# A nanobody against a fish S100 protein

The surface covered by this nanobody, on an S100 protein from Neopterygii, was mostly helical. Leucine, methionine, valine and cysteine side chains gave it a hydrophobic core, bordered by loop residues and by polar and acidic groups.

Target sequence: MSDMNQLETAMVLLMQTFDKYAAGQGNRDALTQAEAKTLLEKELPGLIKASKNPEKVEEMLKSLDLNGDKEIDFSEFMVLVNCVACNFREVLMN

Starting nanobody: QVQLQESGGGLVQAGDSLRLSCTTSGSGFSVQEDGWFRQAPGEEREFGASIFSYGGTKYADSVKGRFTISRDNAKNTVYLQMNSLKAEDTAVYYCAALVMLRGGIYTLGRYWGQGTQVTVSS

All structures, and every judgment of whether a substitution helped or harmed binding, were computed rather than measured. Residues are numbered sequentially along each chain, not by an antibody scheme. Each mutant was built from and compared with the current lead, initially the starting nanobody.

## CDR3 and the hydrophobic helices

Leu108→Gly sharply reduced predicted binding. In the current lead, this CDR3 leucine lay against the target's Met60, Leu64 and Cys83. Glycine has no side chain to cover that nonpolar patch and also loosens the backbone, either of which could explain why the mutant could not be placed reliably.

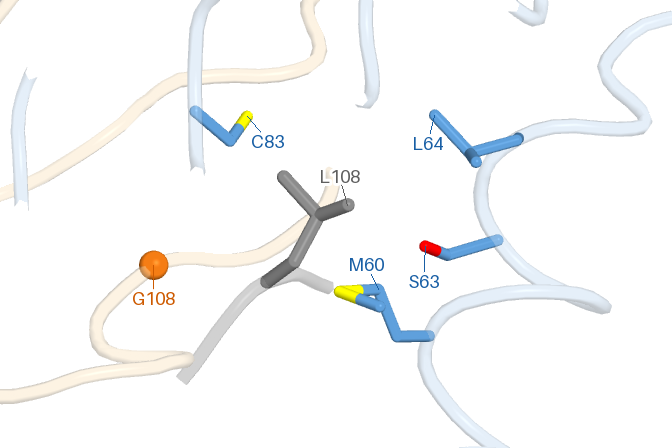
Leu108→Gly, with the old side chain in gray, the new residue in orange, and target Met60, Ser63, Leu64 and Cys83 in blue. In every panel, a dashed line is a polar contact in that particular model; some don't hold up in repeat predictions, and the text doesn't count them.

Tyr106→His made the modelled interaction much weaker. The tyrosine had hydrogen-bonded to the backbone of target Leu47 and rested against Leu47, Ser51, Lys56, Val57 and Met60. Histidine, though aromatic, is shorter and more polar, and probably could not cover the same surface. No dependable pose emerged.

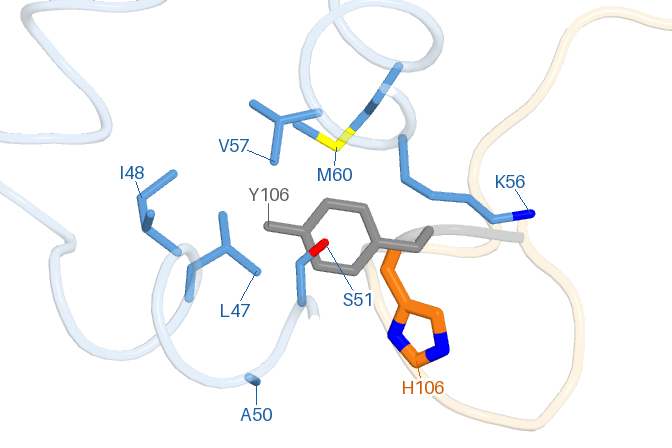
Tyr106→His among target Leu47, Ser51, Lys56, Val57 and Met60.

Phe52→Tyr + Tyr106→Leu + Gly109→Asn was predicted to impair binding. Besides removing the ring at 106, it added a hydroxyl where CDR2 met target Ser75 and Val79, and a side chain where glycine had grazed target Ser63. The resulting pose was uncertain, and no single substitution could be blamed.

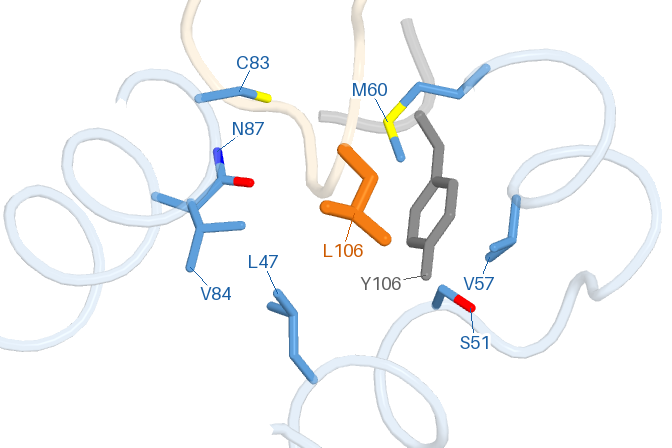
Tyr106→Leu with target Leu47, Val57, Met60, Cys83 and Asn87.

With Leu98→Gln + Tyr106→Thr + Arg110→Tyr, predicted binding fell steeply. Leu98 had sat against target Ser63 and Leu64, while Arg110 had hydrogen-bonded to the target backbone. Polar replacements at 98 and 106 plausibly cost hydrophobic burial, though there was no trustworthy model in which to check.

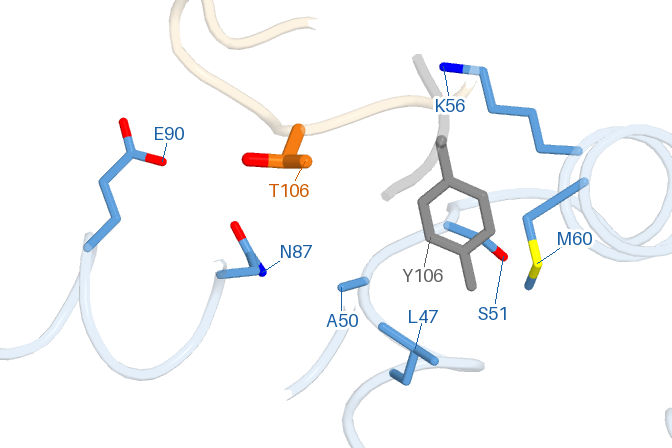
Tyr106→Thr, overlaid on the earlier pose, near target Leu47, Ser51, Lys56 and Met60.

## Around the target's Leu66 and Ser75

Asp34→Leu left predicted binding essentially unchanged and was not kept. The CDR1 aspartate had only brushed target Leu66, and leucine found no lasting partner, so its hydrophobic surface apparently went unused. Elsewhere, binder Phe52 gained contact with target Glu76.

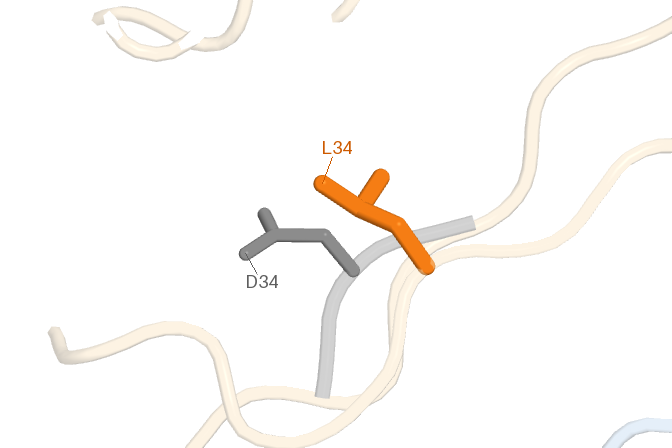
Asp34→Leu, with no target residue near enough to draw.

Arg110→Thr improved predicted binding, and this mutant became the current lead. The CDR3 arginine had hydrogen-bonded to the backbone of target Lys62 and Asp65 and leaned on Leu66. Threonine merely skimmed target Ser63 and Leu66, while binder Phe52 gained contact with target Glu76, as it had in the neutral Asp34→Leu mutant. The contacts therefore did not explain the gain. Perhaps immobilizing and desolvating a long, charged side chain had cost more than its hydrogen bonds repaid.

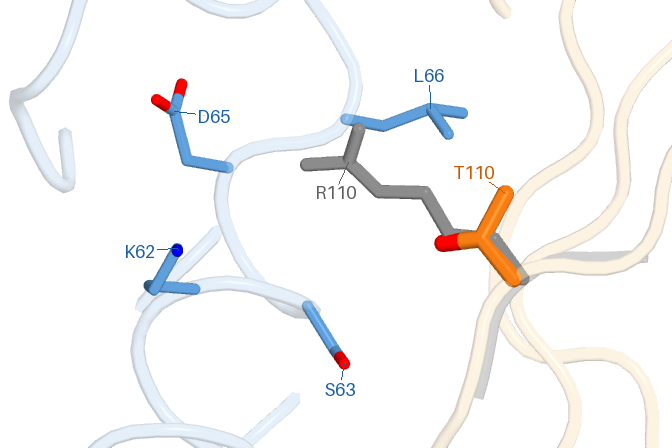
Arg110→Thr beside target Lys62, Ser63, Asp65 and Leu66.

After Gly56→Val, the modelled interaction was about as strong as before. Glycine at this CDR2 position had no consistent contact, and valine only just reached target Ser75, probably burying too little to matter. The current lead retained glycine.

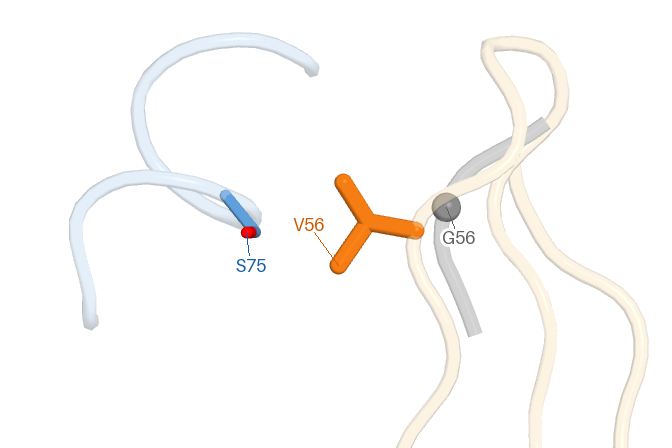
Gly56→Val next to target Ser75.

Glu33→Met was predicted to diminish binding. The CDR1 glutamate had rested on target Leu66, close to the like charge of target Glu76. Methionine removed that repulsion and reached both Leu64 and Leu66, but binder Leu108 lost its contact with target Ser63. A locally attractive substitution may thus have disturbed the neighboring CDR3.

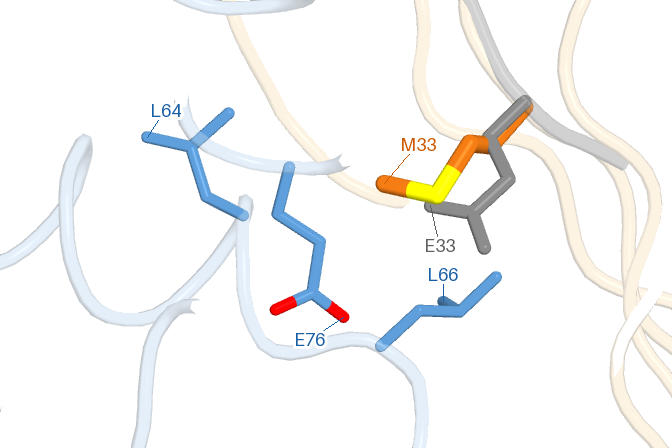
Glu33→Met with target Leu64, Leu66 and Glu76.

## CDR3 and the helix bearing target Cys83

Met100→Ile made no appreciable difference to predicted binding and was not carried forward. Isoleucine kept methionine's contact with target Cys83 and added Asn82. Binder Tyr106 gained contacts with target Cys86 and Asn87, as did binder Leu108 with Cys83. Meanwhile, binder Gln32 left target Cys83, binder Ile105 left target Met60, and binder Tyr54 lost its hydrogen bond to the target's Ser75 backbone. Gains and losses seemingly cancelled.

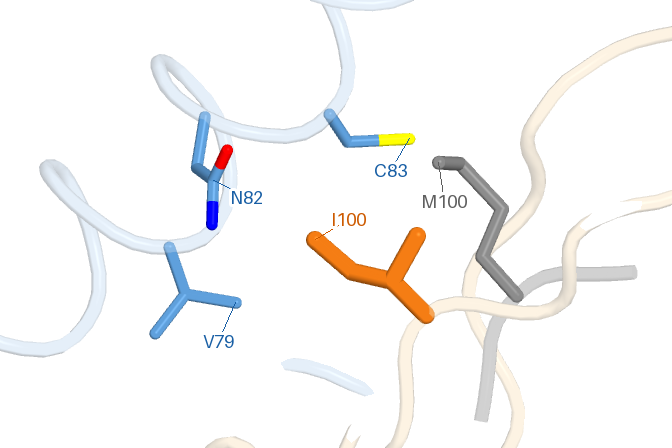
Met100→Ile beside target Val79, Asn82 and Cys83.

Leu98→Gly + Gly104→Arg + Tyr106→Met greatly weakened the modelled interaction, leaving no reliable pose. It deleted the side chain covering target Ser63 and Leu64, put a bulky cation where glycine had grazed target Asn87, and traded the tyrosine ring for a flexible chain. Any of these could have contributed.

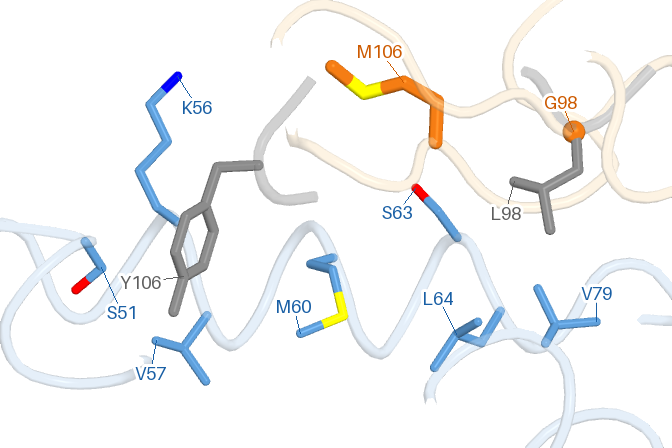
Tyr106→Met and Leu98→Gly, overlaid on the earlier pose, with target Val57, Met60, Ser63, Leu64 and Val79.

## CDR1, CDR2 and the surface around target Glu76

For Glu33→Phe + Phe52→Lys + Tyr106→Val, predicted binding was severely reduced. Phe52 had spanned target Ser75, Glu76 and Val79. Lysine might have paired with the glutamate, and phenylalanine at 33 might have suited target Leu66, but no convincing complex formed. Losing the rings at 52 and 106 may have outweighed any such benefit.

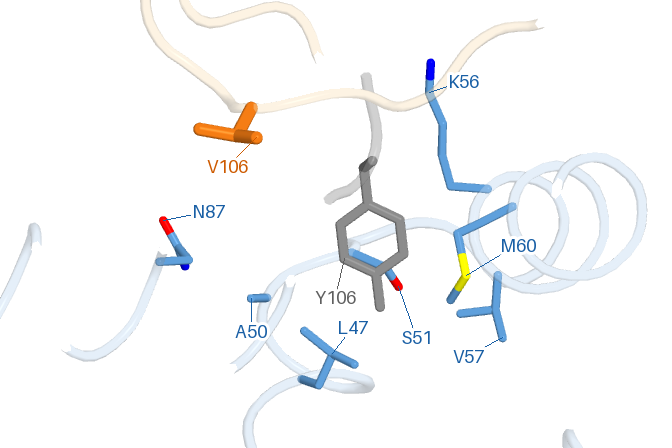
Tyr106→Val, overlaid on the earlier pose, near target Leu47, Ser51, Val57 and Met60.

Asp34→Thr + Tyr54→Phe + Gly56→Val was predicted to boost binding, and all three joined Thr110 in the current lead. Phe54 lay against target Ser75, whose backbone the tyrosine had hydrogen-bonded, while Thr34 and Val56 lightly touched target Leu66 and Ser75, respectively. Binder Tyr106 gained packing against target Cys86 and Asn87, plus a hydrogen bond from its own backbone to Asn87. Binder Gln32 and Ile105 lost contact with target Cys83, and Ile105 also with Met60. Val56 alone had been neutral, so the gain presumably involved Thr34, Phe54 or the combination.

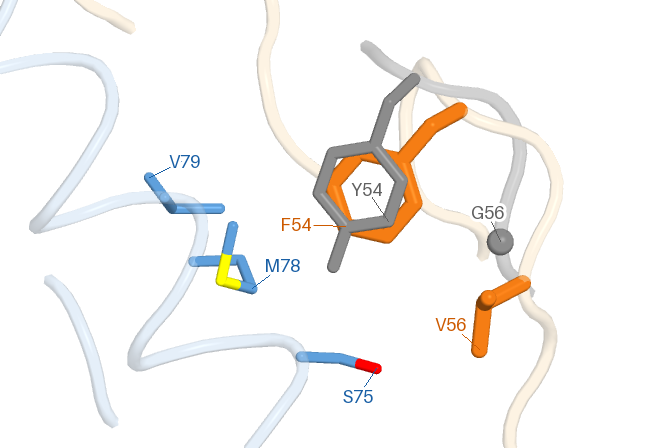
Tyr54→Phe and Gly56→Val near target Ser75, Met78 and Val79.

Glu33→Thr + Gly35→Ser + Phe54→Ser brought a large drop in predicted binding. It placed small hydroxyl-bearing residues at two positions that had faced target Leu66 and removed the ring beside target Ser75. Lost packing was a plausible cause, but the pose was too uncertain to show it.

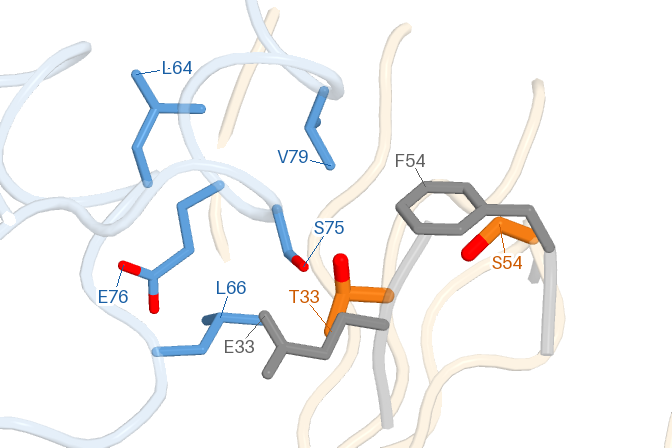
Glu33→Thr and Phe54→Ser with target Leu64, Leu66, Ser75, Glu76 and Val79.

With Glu33→Tyr + Gly35→Val + Phe52→Tyr, the modelled interaction became far weaker, and the nanobody found no settled position. Each substitution enlarged a residue near target Leu66 or Glu76, which suggested crowding, although their effects could not be separated.

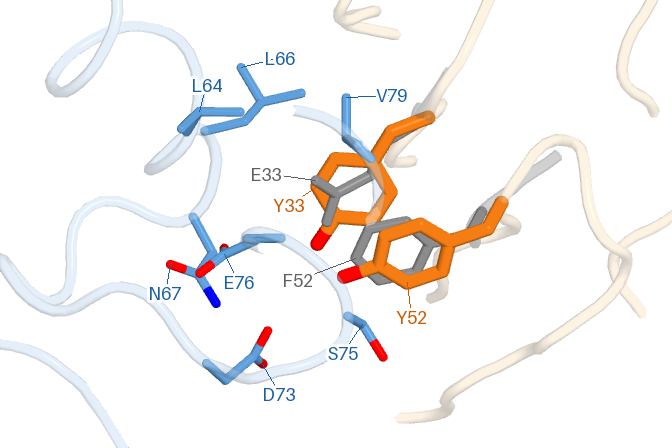
Phe52→Tyr and Glu33→Tyr among target Leu64, Leu66, Ser75, Glu76 and Val79.

Gly35→Ala roughly preserved predicted binding and was not adopted. The added methyl group turned a glancing contact with target Leu66 into a fuller one. There was evidently room for it, but little to gain.

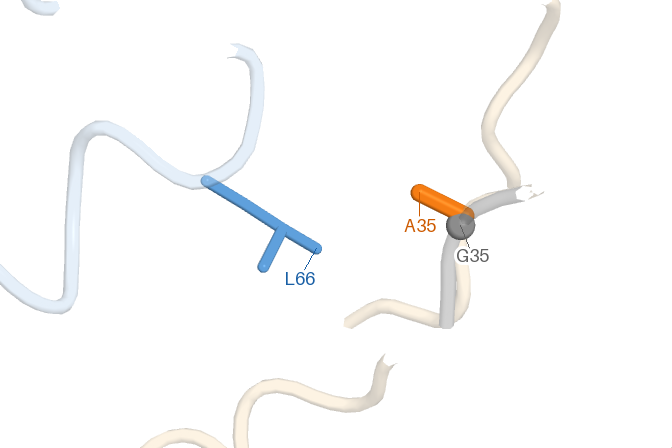
Gly35→Ala beside target Leu66.

Glu33→His strengthened the modelled interaction and entered the current lead. Histidine kept the contact with target Leu66 without placing a negative charge near target Glu76. Charge relief could not be the whole explanation, since methionine had offered it too, albeit in an earlier lead. The compact, polar ring may have better suited a site between a leucine and a carboxylate.

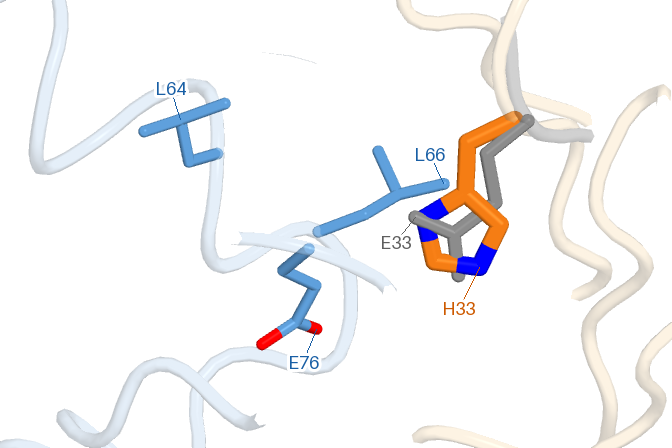
Glu33→His with target Leu64, Leu66 and Glu76.

## The interface as a whole

The best design carried Glu33→His + Asp34→Thr + Tyr54→Phe + Gly56→Val + Arg110→Thr. Its predicted binding was greatly improved over the start, and its interface was modelled with moderate confidence.

Final nanobody: QVQLQESGGGLVQAGDSLRLSCTTSGSGFSVQHTGWFRQAPGEEREFGASIFSFGVTKYADSVKGRFTISRDNAKNTVYLQMNSLKAEDTAVYYCAALVMLRGGIYTLGTYWGQGTQVTVSS

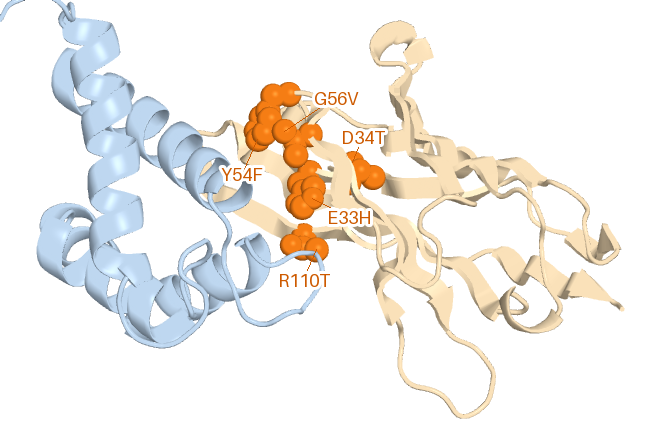
The final complex, with the target in pale blue, the nanobody in pale orange and the substituted side chains as orange spheres.

The predictions favored substantial hydrophobic side chains in CDR3. The clearest evidence concerned Leu108, which finished against target Leu64, Val79 and Cys83, and Tyr106, whose replacement always accompanied reduced predicted binding. The tyrosine's exact seat was less certain: it began near target Leu47 and Met60 but ended against Cys86, Asn87 and Glu90. Binder position 100 accepted methionine or isoleucine.

Binder Leu98 covered target Ser63 and Leu64, while Phe52 and Phe54 supplied aromatic packing around target Ser75, though these positions were varied only in combinations. Binder Lys58 formed salt bridges with target Asp73 and Glu76, binder Gln32 hydrogen-bonded to target Asn82, and framework Phe37 and Phe47 met the target's Leu66–Asn67 loop. None of those was tested.

Near target Leu66, the predictions favored histidine over glutamate or methionine at binder position 33 and threonine over arginine at 110, and accepted glycine or alanine at 35. They argued against shrinking Tyr106 or Leu108 and, more tentatively, against stripping the CDR2 rings or enlarging positions 33, 35 and 52 together.